# Reading a minibinder's interface with an HPr domain

The starting design was a 94-residue minibinder that rested two helices against its target, an HPr domain-containing protein.

Target: MIEKPVKINLSTGLEARPVAQLVQVASQYNSEIHVKVGEKKVNAKSIMGMMTLGLDAGEEVTLLVNGEDEEDAIHSIEKYLSNQ

Starting design: SLSKKEKYKLAMKAVKKVKKKQAEMSEEEKSLVYDAIGGLLVIAGVSREEFKKVMKELMPDISDRLLERYYKVVKEFAHEREEIDIRILKKFLN

This is the structural model for those sequences.
Amino acid sequence: MIEKPVKINLSTGLEARPVAQLVQVASQYNSEIHVKVGEKKVNAKSIMGMMTLGLDAGEEVTLLVNGEDEEDAIHSIEKYLSNQ
Amino acid sequence: SLSKKEKYKLAMKAVKKVKKKQAEMSEEEKSLVYDAIGGLLVIAGVSREEFKKVMKELMPDISDRLLERYYKVVKEFAHEREEIDIRILKKFLN
């Protein structure tokens, strides 16, 4: 299981379309993937769940990734969030 | 594959089950099931207004602004998510 803080480096933060694209990236992996902000923890494979976070650029989130492909999953998600 | 009519029936059957079991469902389970319901409604050809009506019944506290944004995103990705959504709803209804 990997737990890693990541800063959102997307210029507009996680608006609806970037959120949906992130959800599609996350959905390609078998690992359980959650995004935690403060007390709130949502499934990264859910459009509705991720849209409720309302994340801005520069905010830090914690990625919680657990599964057989967890290293590949976290690298892809982190890359997307860091705009790299 | 399922026809548009069959996809509509699958989605509305899931709506009926959610209304019965909402209090027993985790937030995570609800969010995945809601995405699948919305996706199949779009694939089945329901109007924007019908989509919003159905989803508002499931999420009565959702703002009109968030619901509109949700519709647009679900519509854009519905085709890509179709098979995942069908699997989620079949498992939920099983």
């Amino acid at each position: 299981m990997i737990e890693k803080p990541v800063k959102i480096n997307l210029s507009t933060g996680l608006e609806a379309r970037p959120v949906a694209q992130l959800v599609q990236v996350a959905s390609q992996y078998n690992s359980e993937i959650h995004v935690k902000v403060g007390e709130k923890k949502v499934n990264a494979k859910s459009i509705m769940g991720m849209m409720t976070l309302g994340l801005d650029a520069g905010e830090e989130v914690t990625l919680l990734v657990n599964g057989e492909d967890e290293e590949d999953a976290i690298h892809s998600i982190e890359k997307y969030l860091s705009n790299q | 594959s399922l026809s548009k009519k069959e996809k509509y029936k699958l989605a509305m059957k899931a709506v009926k089950k959610v209304k019965k079991k909402q209090a027993e469902m985790s937030e995570e389970e609800k969010s995945l099931v809601y995405d699948a319901i919305g996706g199949l409604l779009v694939i089945a050809g329901v109007s924007r207004e019908e989509f919003k009506k159905v989803m508002k019944e499931l999420m009565p506290d959702i703002s009109d602004r968030l619901l509109e944004r949700y519709y647009k995103v679900v519509k854009e990705f519905a085709h890509e998510r179709e098979e995942i959504d069908i699997r989620i709803l079949k498992k939920f209804l099983n």

The binder's helix 2 made largely polar contacts around target His34, Asn43 and Ser46. Helix 4 covered the target's hydrophobic Ile47, Met48 and Met51, along with the helical stretch from Ala16 to Gln24. All structures were computed, and every verdict on binding was a prediction from them, not a measurement. Each mutant was built on the incumbent, the best design so far.

## Helix 2 and its partners across the interface

The first mutant changed binder Asp35 to Phe, Tyr70 to Met and Phe77 to Ser. Asp35 had hydrogen-bonded to target Ser46 and the backbone of Ile47 and Met48. Tyr70 had covered target Ile47, Met48 and Met51, and Phe77 had met Ala20 and Gln24. This variant was predicted to bind far less strongly than the incumbent. No reliable placement emerged, perhaps because a polar anchor and two aromatic contacts went together.

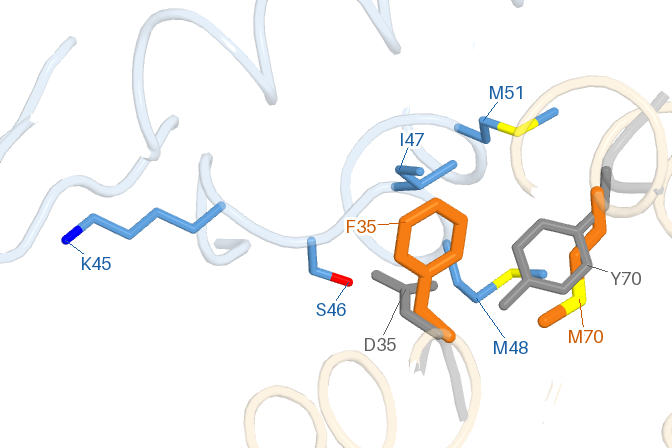
Asp35 to Phe and Tyr70 to Met, overlaid on the earlier pose near target Ser46, Ile47, Met48 and Met51, with old side chains gray, new ones orange and target residues blue. Each close-up shows one of several predicted models, with close polar atoms joined by dashes; only those that persist from model to model count as bonds in the text.

Next came Ser31 to Ala, Asp35 to Val and Tyr70 to Leu. Binder Ser31, like Asp35, had hydrogen-bonded to target Ser46. In the model, these mutations rendered the binder much less sticky, with no settled position. Neither new helix 2 side chain could hydrogen-bond, which probably contributed.

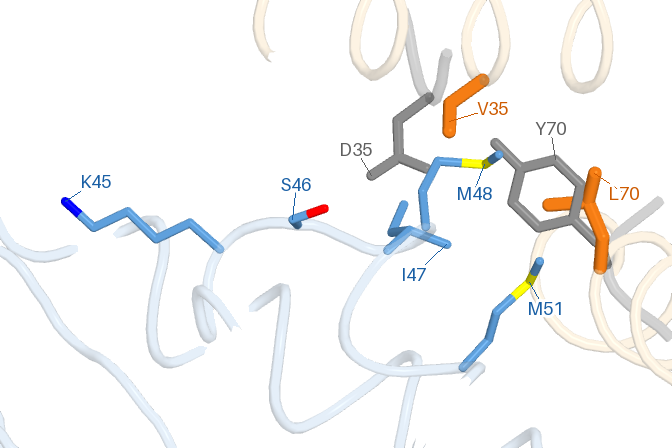
Asp35 to Val and Tyr70 to Leu beside target Ser46, Ile47, Met48 and Met51.

Another mutant combined Glu28 to Gln, Leu32 to Phe and Glu80 to Ala. Glu28 had hydrogen-bonded to target His34 and Asn43, Leu32 had touched Ser46, and Glu80 had bonded to Gln24. Following these mutations, predicted binding was far weaker. The docking was uncertain, leaving no contacts to explain why.

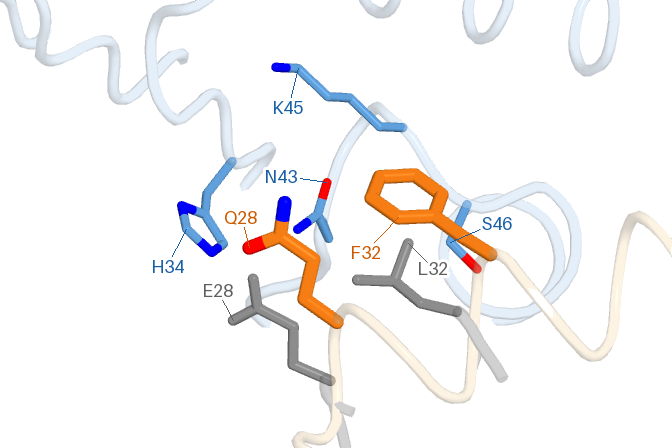
Leu32 to Phe and Glu28 to Gln near target His34, Asn43 and Ser46.

Leu32 to Lys and Asp35 to Glu altered two neighbors of target Ser46, while Val73 to Lys replaced a contact with target Ala16, Ala20 and Ile47. The modeled variant seemed to bind far less strongly and found no convincing fit. Glutamate kept the charge but may have been too long, and lysine probably suited valine's nonpolar surroundings poorly.

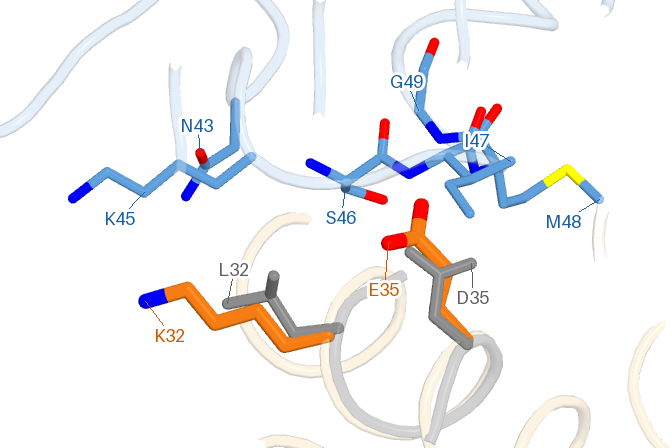
Asp35 to Glu and Leu32 to Lys, overlaid on the earlier pose near target Asn43, Ser46, Ile47 and Met48.

Asp35 to Val returned alongside Arg69 to Met, whose arginine had only grazed target Glu15, Ala16 and Met51. The pair made the binder much less sticky in the prediction, and its placement doubtful. Since Arg69 had touched so little, losing aspartate's hydrogen bonds was the likelier cause.

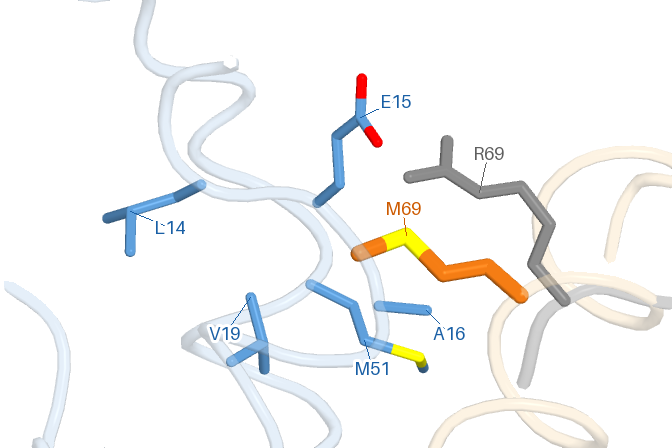
Arg69 to Met near target Glu15, Ala16 and Met51.

## Around target Gln24 and Ser46

On helix 4, Glu80 to Met replaced a hydrogen-bond partner of target Gln24, and Ile88 to Arg changed a residue without lasting target contact. Following these mutations, the binder was predicted to bind more strongly, and both were carried forward. Met80 only brushed target Gln24, as Arg88 did Lys45, so the contacts did not readily explain the gain.

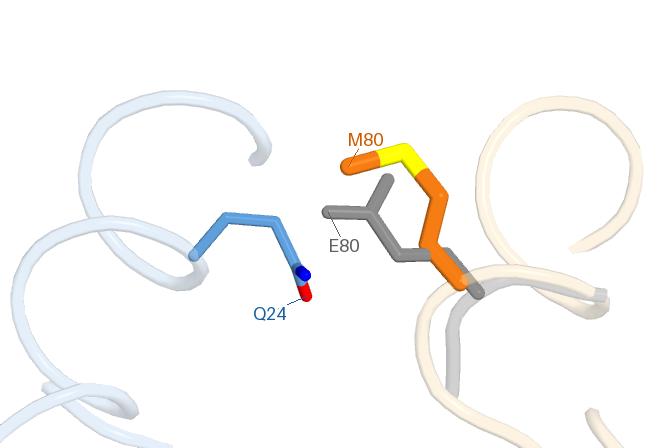
Glu80 to Met beside target Gln24.

The new incumbent received Asp35 to Trp, beside target Ser46, and Met59 to Phe, at a loop residue that had leaned on target Met48. This variant was predicted to bind far less strongly and could not be placed reliably. Tryptophan's bulky ring probably could not reproduce aspartate's close approach to the target backbone.

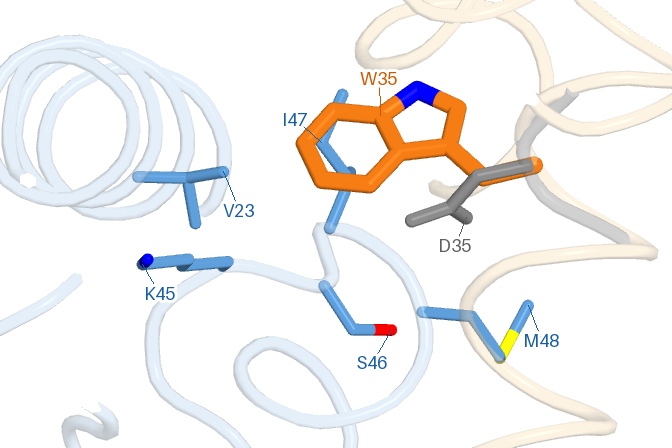
Asp35 to Trp, overlaid on the earlier pose near target Ser46, Ile47 and Met48.

Glu28 to His, Asp35 to Glu and Phe77 to Gln changed both hydrogen-bonding acids on helix 2 and a ring now against target Ala20, Gln21 and Gln24. Together they left the modeled binder much less sticky, without a clear orientation. Keeping a negative charge at position 35 was again insufficient, though the other mutations could have been responsible.

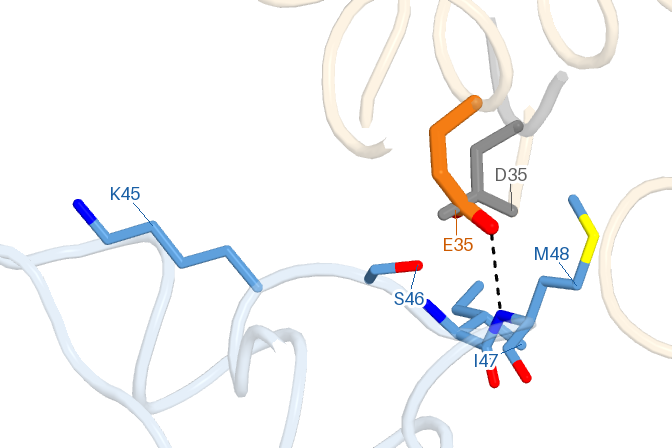
Asp35 to Glu beside target Ser46, Ile47 and Met48.

## The Ile47 patch and its polar rim

The next mutant carried Glu28 to Asn, Ile62 to Val and Tyr70 to Phe. Glu28 had bonded to target His34 and Asn43, Ile62 had skimmed Met48, and Tyr70 had covered the hydrophobic patch. Afterward, predicted binding was about as strong as before, and the incumbent stayed. Asn28 kept the His34 bond and Phe70 still covered target Ile47, Met48 and Met51, suggesting that tyrosine's hydroxyl was dispensable.

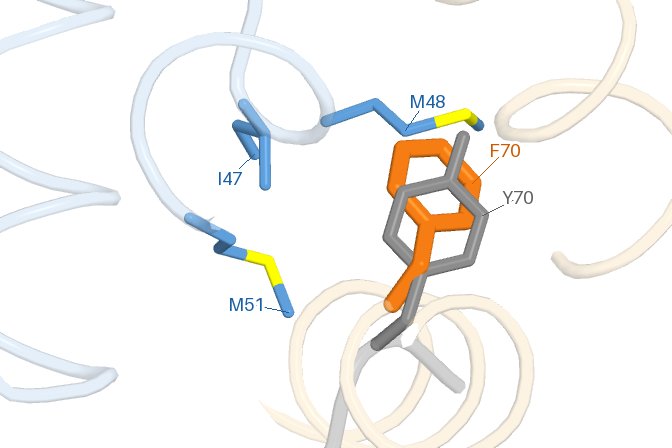
Tyr70 to Phe against target Ile47, Met48 and Met51.

Tyr70 to Phe was then combined with Glu28 to Asp and Arg81 to Leu. Arg81 had touched target Ile47 and hydrogen-bonded to Gln24, Ser27 and the Lys45 backbone. The modeled variant seemed to bind about as strongly as the incumbent and was not kept. Asp28 retained both hydrogen bonds, while Leu81 lay against target Val23, Gln24 and Ile47. Nonpolar packing may have offset arginine's lost bonds.

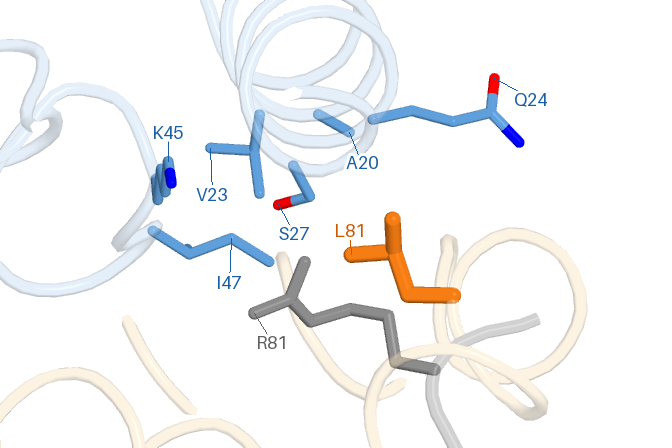
Arg81 to Leu among target Val23, Gln24, Ser27, Lys45 and Ile47.

Arg81 to Lys altered that same network, together with Leu32 to Phe beside target Ser46. These mutations rendered the binder far less sticky in the model. Lys81 touched target Val23 and Ile47 without arginine's hydrogen bonds, Phe32 scarcely reached Asn43, and binder Asp35 lost its bond to Ser46. Leucine had also given up arginine's bonds, so the likelier problems were lysine's charge among nonpolar residues or the bulk at position 32.

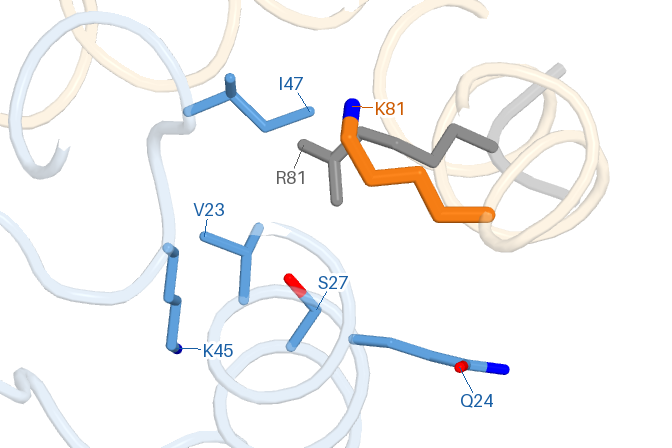
Arg81 to Lys among target Val23, Gln24, Ser27, Lys45 and Ile47.

Glu28 to Arg and Asp35 to Leu replaced the acids facing target His34 and Ser46, respectively. Following this pair, computed binding was much weaker, with no dependable arrangement. Leucine roughly resembles aspartate in shape but its side chain cannot accept hydrogen bonds, a plausible cause alongside the charge reversal at position 28.

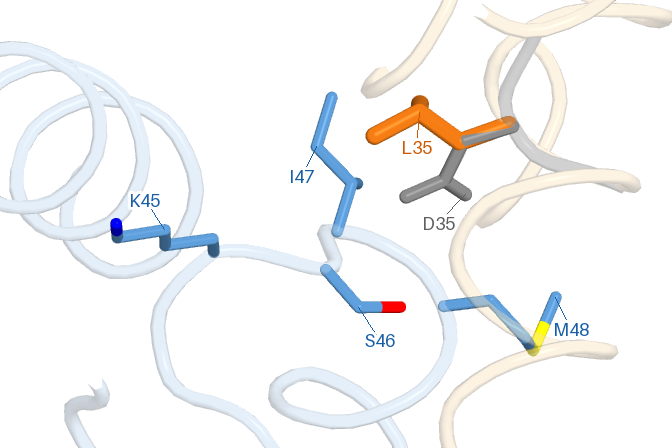
Asp35 to Leu, overlaid on the earlier pose near target Ser46, Ile47 and Met48.

Leu32 to Trp and Asp35 to Ser revisited the contacts with target Ser46, joined by Ile84 to Lys, where isoleucine had grazed target Ser27. The variant was predicted to bind far less strongly, and its position was unresolved. Serine, short and uncharged, may have been a poor substitute for aspartate, and tryptophan may have crowded the rim.

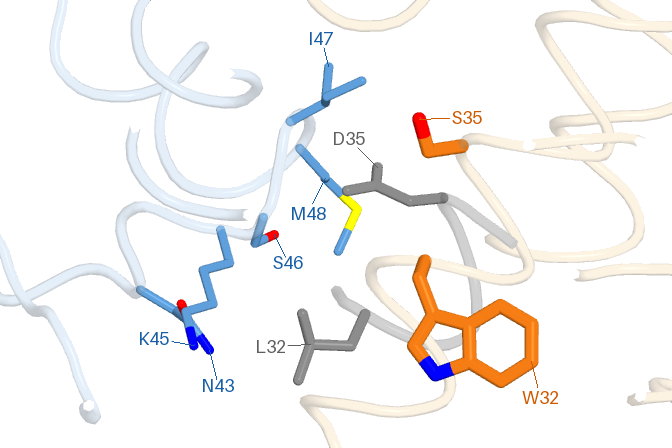
Asp35 to Ser and Leu32 to Trp near target Asn43, Ser46, Ile47 and Met48.

Glu28 to Asn and Arg81 to Leu reappeared with Asp85 to Phe. The first two positions had supplied hydrogen bonds, whereas Asp85 had made no consistent target contact. This combination made the modeled binder stickier and became the incumbent. Asn28 bonded to target Glu32 and His34, Leu81 rested on Ile47, and Phe85 just reached it. Binder Arg69 gained a bond to the target's Met51 backbone, although several Ser46 contacts were lost, including Asp35's hydrogen bond. The benefit may have come from resettling across the interface.

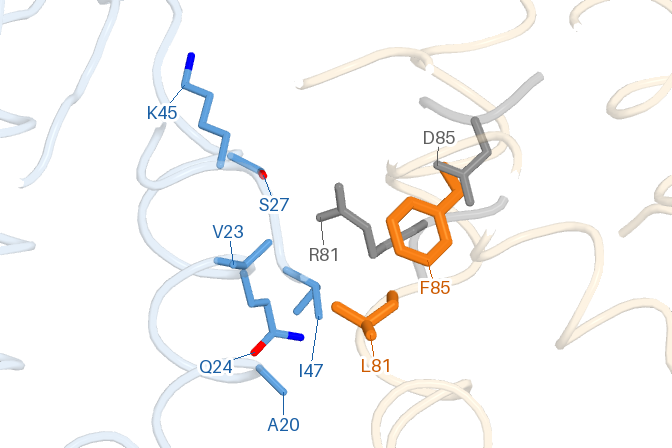
Arg81 to Leu and Asp85 to Phe near target Val23, Gln24, Ser27 and Ile47.

## The edge at target Asn43

Binder Leu32, now against target Lys45, was changed to Asn, while Arg48 to Leu altered a helix 3 residue with no regular target contact. Following these mutations, predicted binding was stronger, and both were kept. Binder Asn32 and Ser31 each hydrogen-bonded to target Asn43, while Asn28 traded its hydrogen bonds for packing against target Glu32. A small polar residue plausibly suited this edge, though its effect was not separated from that of Leu48.

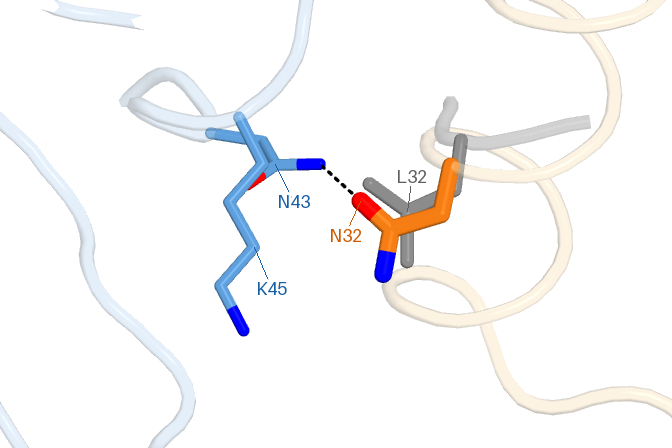
Leu32 to Asn beside target Asn43 and Lys45.

## Along helix 4

Ser31 to Lys replaced one partner of target Asn43, and Met80 to Leu changed a side chain that by now spanned target Ala20, Gln21 and Gln24. The modeled variant seemed to bind much less strongly than the incumbent. Lys31 made no stable contact, and Leu80 retained only its backbone hydrogen bond to Gln24. Lysine was perhaps too long for serine's place, and branched leucine may have lacked methionine's reach.

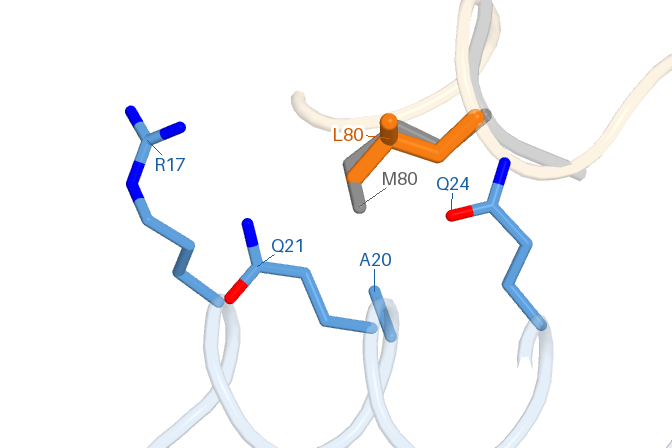
Met80 to Leu near target Ala20, Gln21 and Gln24.

Leu67 to Tyr and Phe85 to Tyr changed residues that had lightly touched target Met48 and Ile47, respectively. They left the binder about as sticky in the prediction, so the incumbent remained. Tyr67 settled against Met48, but binder Met59 and Ile62 lost their hold on it, suggesting an exchange of contacts. Tyr85 stayed peripheral.

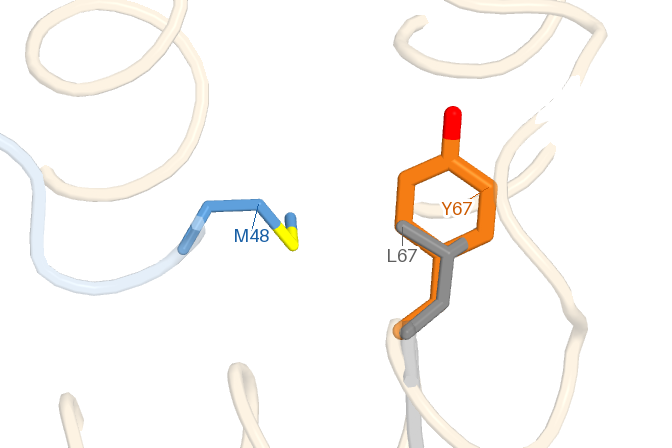
Leu67 to Tyr beside target Met48.

Phe77 to Asp replaced a ring lying on target Ala16, Arg17 and Ala20, while Leu81 to Pro replaced a contact with Ala20 and Ile47. Following these mutations, the binder was expected to bind far more weakly. Asp77 hardly reached Arg17 or Ala20, Pro81 kept only Ile47, and binder Met80 lost target Gln21 and Gln24. Removing the ring probably cost packing, and proline may have distorted the helix.

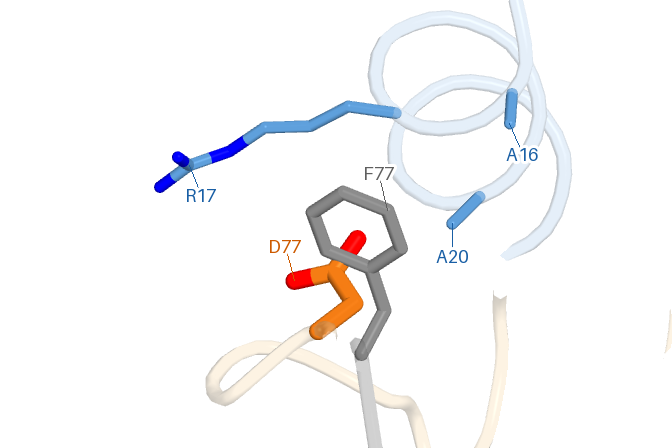
Phe77 to Asp near target Ala16, Arg17 and Ala20.

## The interface as a whole

The best design carried Glu28 to Asn, Leu32 to Asn, Arg48 to Leu, Glu80 to Met, Arg81 to Leu, Asp85 to Phe and Ile88 to Arg. It was predicted to bind far better than the starting design, with a confidently modeled interface.

Final design: SLSKKEKYKLAMKAVKKVKKKQAEMSENEKSNVYDAIGGLLVIAGVSLEEFKKVMKELMPDISDRLLERYYKVVKEFAHMLEEIFIRRLKKFLN

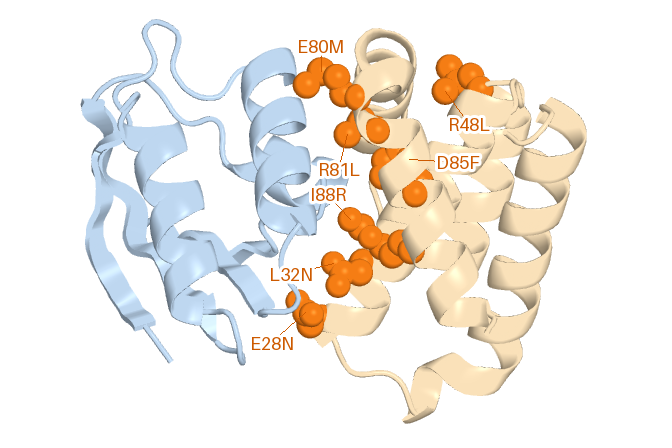
The final complex, with the target pale blue, the binder pale orange and side chains that differ from the start as orange spheres.

The predictions favored a polar anchor beside a broad hydrophobic surface. In the final design, binder Asp35 hydrogen-bonded to target Ser46 and the backbone of Ile47 and Met48, at the start of a helix, where exposed amides generally welcome a carboxylate. Every mutant replacing it fared far worse, even with glutamate, although it was never changed alone. Nearby, small polar side chains at binder positions 31 and 32 suited target Asn43, while position 28 tolerated Glu, Asp or Asn.

On helix 4, the predictions favored an aromatic ring at position 70, supported by Leu66 and Val73, over target Ile47, Met48 and Met51. Binder Phe77, Met80 and Leu81 extended that nonpolar cover along the target's Ala16 to Gln24 stretch, and Arg88 bonded to target Ser27 and the Lys45 backbone. With the caution that mutations always came in groups, the predictions argued against replacing Asp35, placing large aromatics at 32, introducing lysine at 31, 73 or 81, making 77 polar, or putting proline at 81.